The target is a cupin 2 conserved barrel domain-containing protein from Microbulbifer, possibly just one domain of it, and the binder is a nanobody.

Target sequence: MHCKIAEMKSLMDTPTAQVQAEEAGGMTISHTQFSAGTDFAPLLSGLKDDSCQCPHWGYVLKGEVIVDYSDGQQEKVGAGEAYYLRPGHSVRFEEDTQCVEFSPTDELNEVLAHAGEKMAEFA

Starting nanobody: EVQLVESGGGLVQPGGSLRLSCAASGRDTNFVAEGWFRQAPGKGRELVASISSFLDYTYYPDSVEGRFTISRDNAKRMVYLQMNSLRAEDTAVYYCAARSKINARMEYDYWGQGTQVTVSS

Here is the predicted structure of the unmutated complex.
């Protein structure tokens, strides 16, 4: 199985955040683009350790991902680098960043449902 | 520049209904979230309905849940607030607002000028 980004389901399409995804083999293949200043930490409030528990495997096509772990460690993953994000993380971006990322579908869907609810609840 | 313009406010009796509209104009009006706030005289501004661009999740505080419904027409760049079973305590200026970013503050960064809703006999 293979697909173009344009054929993938669009989960978010705003000027500052674009997310497309396709499910295959119990995994979700995601293509993401986030503008500088994006920070997902508020959307993870209420999850275990206020963090994403879904593991991610991916590759940075452009920009840099700043990864904050709930145990206080930090990673910066730049363009041309593959990554594994262990459970207990949050991501933010200080520059425009593009990634391809692979996640277990069921665990990802739990996080996405929570984030969607939080995105609506903030005032 | 992005502009939000509310309409549909007015005088209504208790138990009545109103539908507010919010027209968005300008560049980049695909927002992360859109919402309706209200402010009664002498009180702070409070959120009464919101909808996210992620799978259209909605939120309502307890004071209006079951009575108010937010909806969106993306093709027309319109957001609506259907208000049913109105009560005197719903009297306020109602503001349309939008959030364009996912960041640490999660602020609503665009606001309309407001439309008055008065619930009175």

The site brings together a strand and loop near the target's N-terminus (Leu11 to Thr16), a loop and short helix around Asp39 to Leu43, and the C-terminal helix and tail (Leu112 to Ala123). Residues are numbered sequentially along each chain, without an antibody numbering scheme. Every structure and effect described here comes from computer prediction, with no binding measured. Each variant is compared with the baseline, the best design so far, and substitutions are always in the nanobody.

Glutamate in place of Ser50 and isoleucine in place of Tyr57, both in CDR2, give a much poorer predicted binder. In the baseline, Ser50 hydrogen-bonds to the backbone of target Ala120, while Tyr57 lies against Ala113, Gly116 and Glu117 on the target's helix. The variant has no reliable pose. A long acidic side chain may fit badly where a small hydroxyl sits, but either substitution could be responsible.

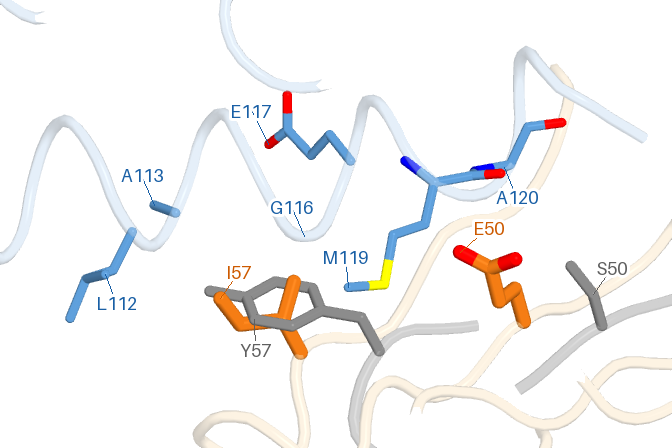
Glu50 and Ile57 near target Gly116, Glu117 and Ala120, with old side chains in gray, new ones in orange and target residues in blue. Throughout, dashed lines are the polar contacts of just the one model drawn; some don't hold up in repeat predictions, and the text doesn't count them.

With phenylalanine in place of Ser52 and tryptophan in place of Phe54, predicted binding is far weaker. Phe52 reaches target Met12, Ala115 and Gly116 but leaves Ala120. Trp54 keeps target Leu11, Met12 and Leu112 and adds Val19, yet gives up Gly116 and Met119. Two enlarged neighbours probably crowd a patch that one ring already fills.

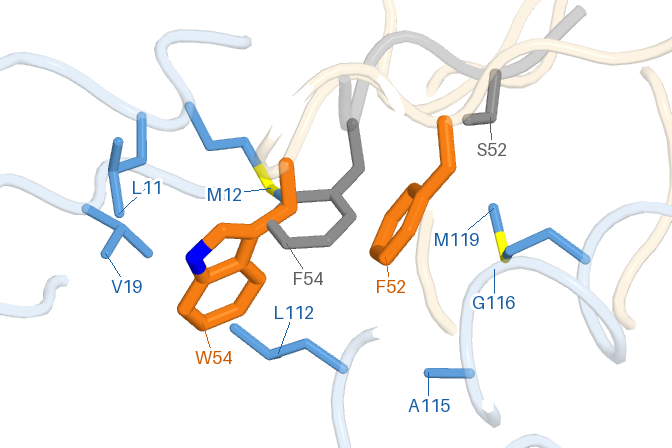
Phe52 and Trp54 among target Leu11, Met12, Leu112 and Met119.

Leucine in place of Phe31 in CDR1, with methionine in place of Arg99 in CDR3, is predicted to stabilize the complex. Position 31 only grazes target Thr14 either way. Met99 forfeits the arginine's hydrogen bonds to the backbone of target Met119 and Phe122, but the binder's Val32 now meets target Met12, and its Lys101 contacts target Thr16 and bonds to the Ala36 backbone. Removing a charge beside nonpolar residues may help the loops settle. Both substitutions enter the baseline.

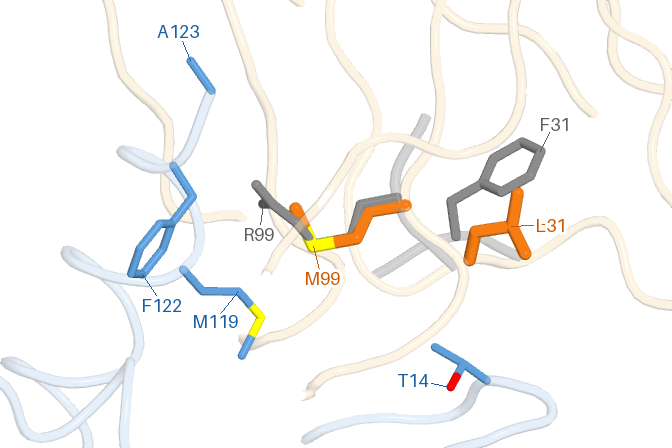
Leu31 and Met99 with target Thr14, Met119 and Phe122.

Tyrosine in place of Ile102 and phenylalanine in place of Met106 bring a large predicted loss. The baseline's Ile102 nestles among target Met12, Phe40, Leu43 and Met119, its backbone bonded to that of Asp39, while Met106 covers target Pro42, Met119 and Phe122. No dependable pose emerges for the variant, perhaps because CDR3 has no room for two rigid rings here.

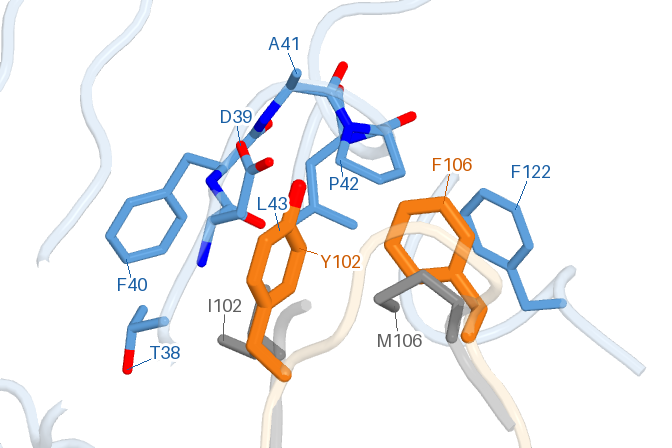
Tyr102 and Phe106, laid onto the baseline's pose, beside target Asp39, Phe40, Pro42 and Phe122.

A variant with tryptophan in place of Tyr57 and asparagine in place of Ser100 is expected to be a weaker binder. Trp57 adds target Ala113 to the tyrosine's contacts, and Asn100 keeps the backbone hydrogen bond to target Thr16. However, the binder's Phe54 loses target Met119, so the bigger ring may gain surface at a neighbour's expense.

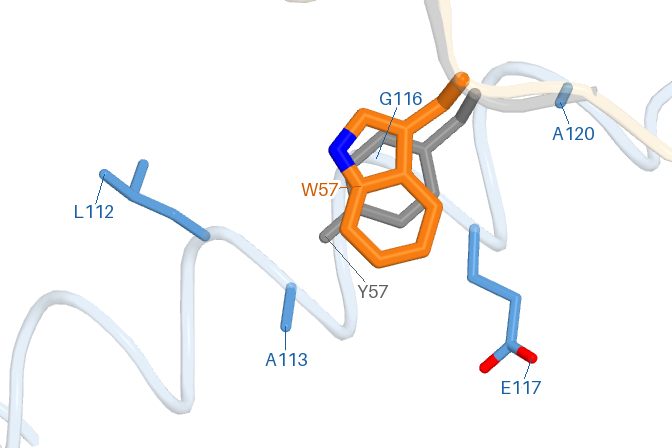
Trp57 beside target Ala113, Gly116 and Glu117.

Putting isoleucine in place of both Phe54 and Met106 is predicted to destabilize the complex. Ile54 holds target Met12 and Gly116 and adds Ala115, but no longer reaches Leu11, Leu112 or Met119. Ile106 also leaves that methionine. Isoleucine is hydrophobic too, but it seems too short to span the patch as phenylalanine does.

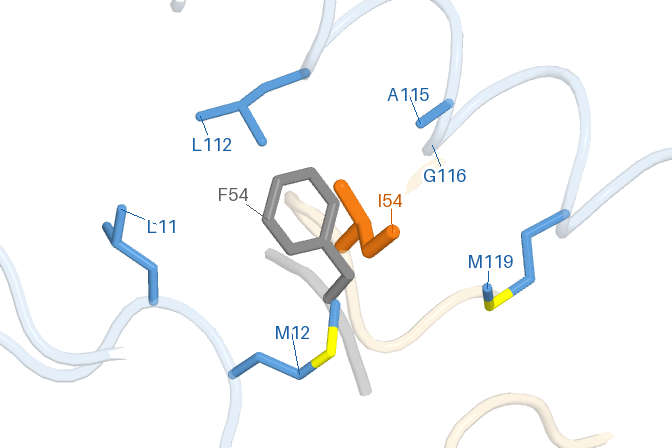
Ile54 among target Leu11, Met12, Leu112 and Gly116.

Asparagine in place of Tyr57, with arginine in place of Met106, makes a much poorer predicted binder. Asn57 retains only target Gly116. Arg106 stays against target Pro42 and Phe122 but loses Met119, and the binder's Ile102 parts from target Met12. Placing a charge against this nonpolar surface is a plausible cost.

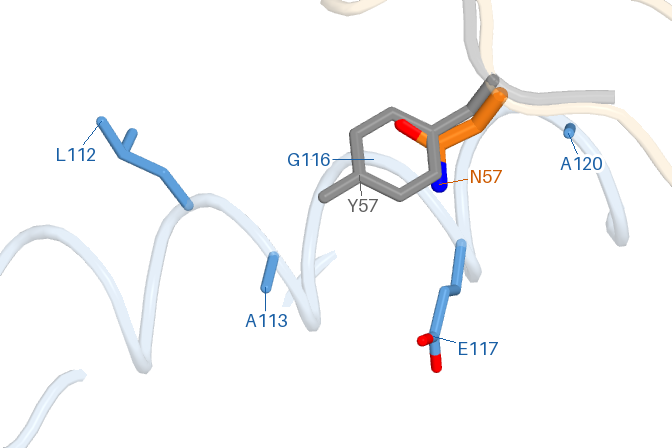
Asn57 near target Gly116 and Glu117.

Arginine in place of Tyr57 and glycine in place of Met106 leave predicted binding about the same. Arg57 trades the ring's packing for a hydrogen bond to the backbone of target Ala113. Gly106 hardly contacts the target, while the binder's Met99 now rests on target Phe122, possibly compensating. Neither original side chain is indispensable in this combination, but the baseline stays.

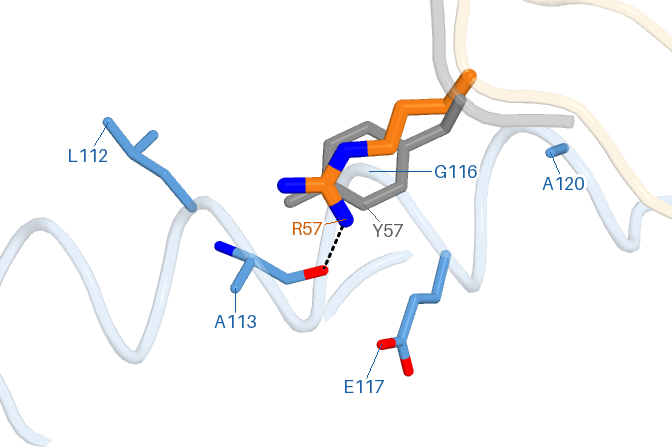
Arg57 with target Ala113, Gly116 and Glu117.

Lysine in place of both Ser53 and Thr58 in CDR2 gives a predicted loss. Both original residues are only marginally in contact. Lys53 now leans on target Thr14, and Lys58 still just brushes target Ala120. Neither charge finds an acidic partner, though the contacts offer no clear explanation.

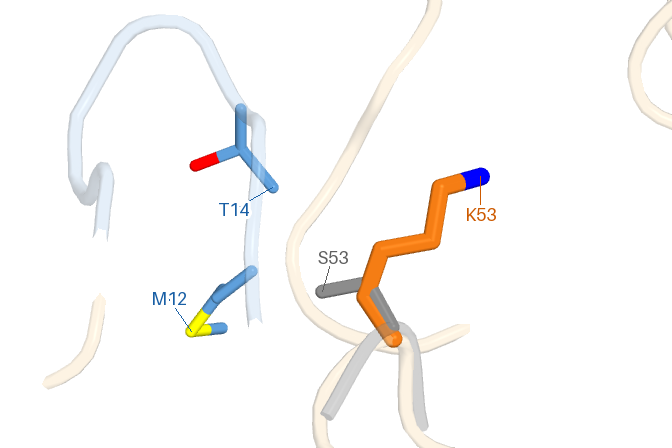
Lys53 beside target Met12 and Thr14.

With aspartate in place of Val32 and histidine in place of Tyr57, the design is expected to be a far weaker binder. Asp32 gains hydrogen bonds to target Thr14 and Thr16 while remaining against Met12 and Met119, and His57 loses target Glu117. The new bonds probably cannot repay the cost of stripping water from a carboxylate between two methionines.

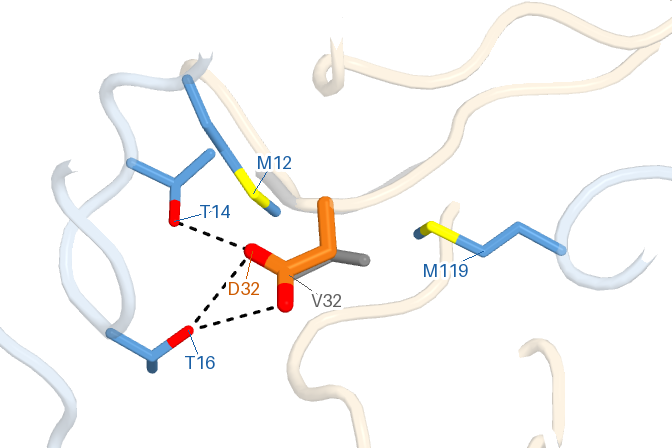
Asp32 among target Met12, Thr14, Thr16 and Met119.

Leucine in place of Asp28 in CDR1 and lysine in place of Ser50 are predicted to destabilize the complex severely. In the baseline, Asp28 touches target Pro15 and Ser50 bonds to the backbone of target Ala120; the variant cannot be placed with confidence. Long side chains of either charge at position 50 have now accompanied large losses, suggesting limited space, though neither was tried alone.

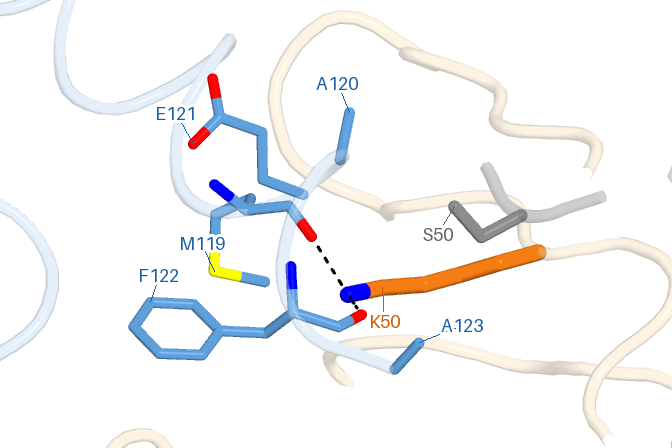
Lys50 near target Met119, Ala120 and Glu121.

Proline in place of Asp28, together with threonine in place of Ile102, makes predicted binding much weaker. Again the pose is too uncertain for its contacts to be read. Threonine is branched like isoleucine but smaller and polar, so it would probably underfill the hollow by target Phe40. Proline may also constrain CDR1.

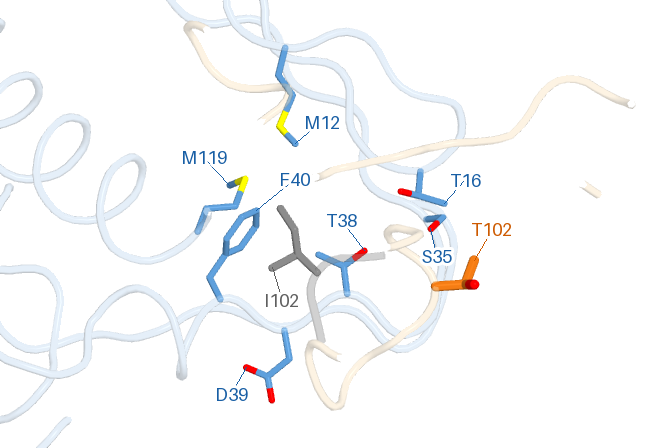
Thr102, laid onto the baseline's pose, near target Met12, Asp39, Phe40 and Met119.

Asparagine in place of Ser100 and leucine in place of Ile102 yield a large predicted loss. The backbone hydrogen bonds to target Thr16 and Asp39 survive, and Leu102 still contacts target Phe40, Leu43 and Met119, but it misses Met12. The hollow may select for shape as well as hydrophobicity. Asn100 also appeared in an earlier loss and could share the blame.

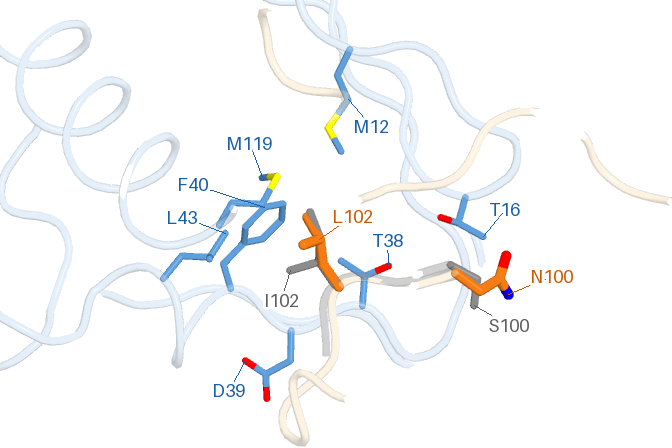
Asn100 and Leu102 with target Met12, Thr16, Asp39 and Phe40.

Glutamate in place of Leu55 in CDR2 and serine in place of Asn103 in CDR3 produce a better predicted binder. Leu55 only skims target Leu11, and Glu55 has no consistent contact. Ser103, like the asparagine, lightly touches target Gly37, Asp39 and Pro42, while the binder's Ala104 comes to rest on that aspartate. Glutamate may suit an exposed position better than leucine, but the contacts explain little. Both substitutions are carried forward.

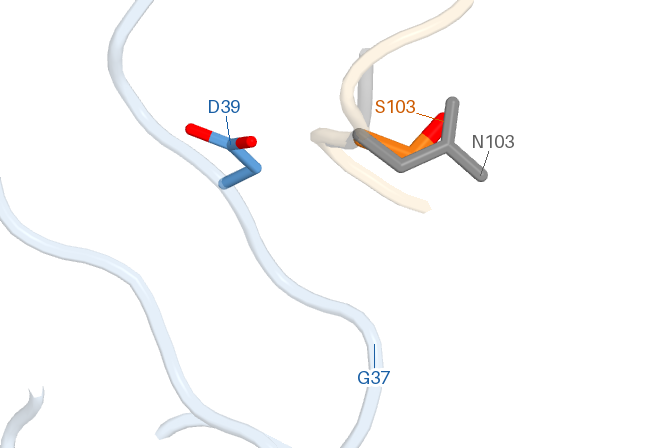
Ser103 beside target Gly37 and Asp39.

With tryptophan in place of Asp28 and lysine in place of Leu31, predicted binding is essentially unchanged. Trp28 loses the contact with target Pro15, and Lys31 only grazes target Thr14 and Pro15. This edge of CDR1 appears tolerant, which hints that positions 50 and 102 drove the earlier losses involving Asp28. Neither substitution is kept.

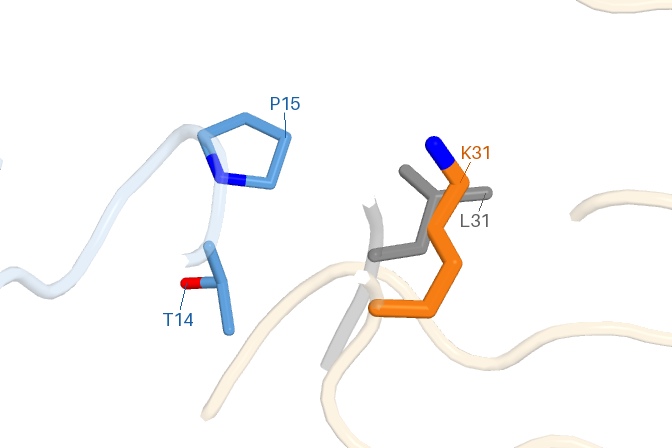
Lys31 near target Thr14 and Pro15.

Serine in place of Thr29 and valine in place of Ala33, both in CDR1, bring a predicted gain. Ser29 edges toward target Asp13, Thr14 and Pro15, and the binder's Leu31 takes over from Asp28 on that proline. Val33 packs against target Met119, which alanine scarcely reached, and the binder's Met106 regains contact with it. Fuller burial of this methionine is a likely reason, though the two substitutions are not separated. Both join the baseline.

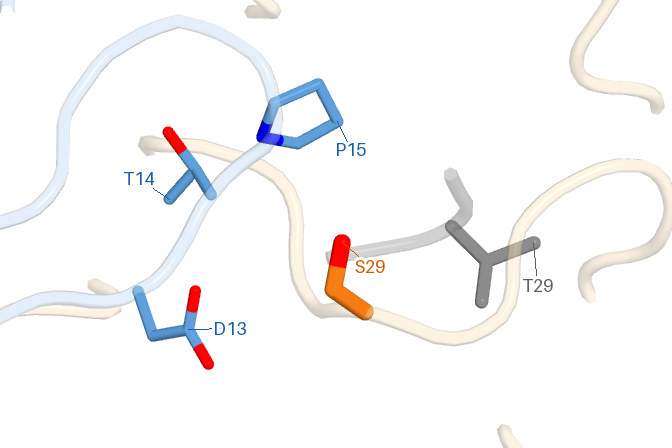
Ser29 near target Asp13, Thr14 and Pro15, with the old binder laid onto the new pose.

The best design overall carries Ser29, Leu31, Val33, Glu55, Met99 and Ser103. It is a far better predicted binder than the starting nanobody, with a confidently modelled interface in which Glu55 now forms a salt bridge with target Lys9.

Final nanobody: EVQLVESGGGLVQPGGSLRLSCAASGRDSNLVVEGWFRQAPGKGRELVASISSFEDYTYYPDSVEGRFTISRDNAKRMVYLQMNSLRAEDTAVYYCAAMSKISARMEYDYWGQGTQVTVSS

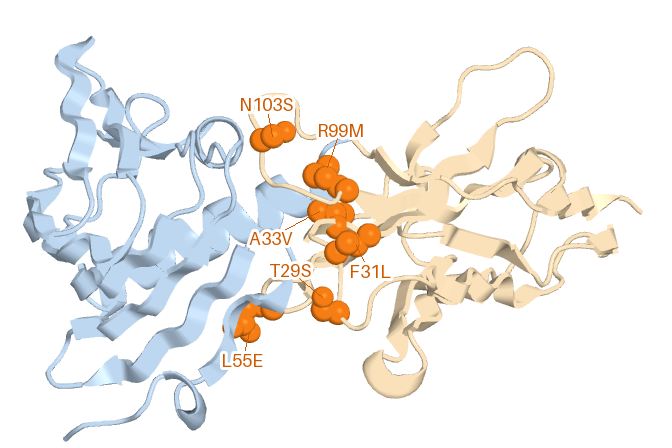
The whole final complex, with the target in pale blue, the binder in pale orange and side chains that differ from the start as orange spheres.

For this target, the predictions favor a close hydrophobic fit around its Met12 and Met119. On the binder, that means isoleucine at 102 in the hollow by target Phe40 and Leu43, phenylalanine at 54 across target Leu11 and Leu112, and valines at 32 and 33. Small serines suit positions 50, 52 and 100, with hydrogen bonds from Ser50, Ser100, Lys101 and Ile102 holding the edges. Tyr57 and Tyr59 cover the target's helix, Met106 its Pro42 and Phe122, and framework Phe37 and Leu47 its Ala123, although arginine at 57 with glycine at 106 is tolerated.

Because substitutions came in pairs, individual preferences remain inferences. Still, the predictions argue against charge at 32 or 50, extra bulk at 52 and 54 together, and replacing Ile102. They favor keeping that core and making modest adjustments around its rim.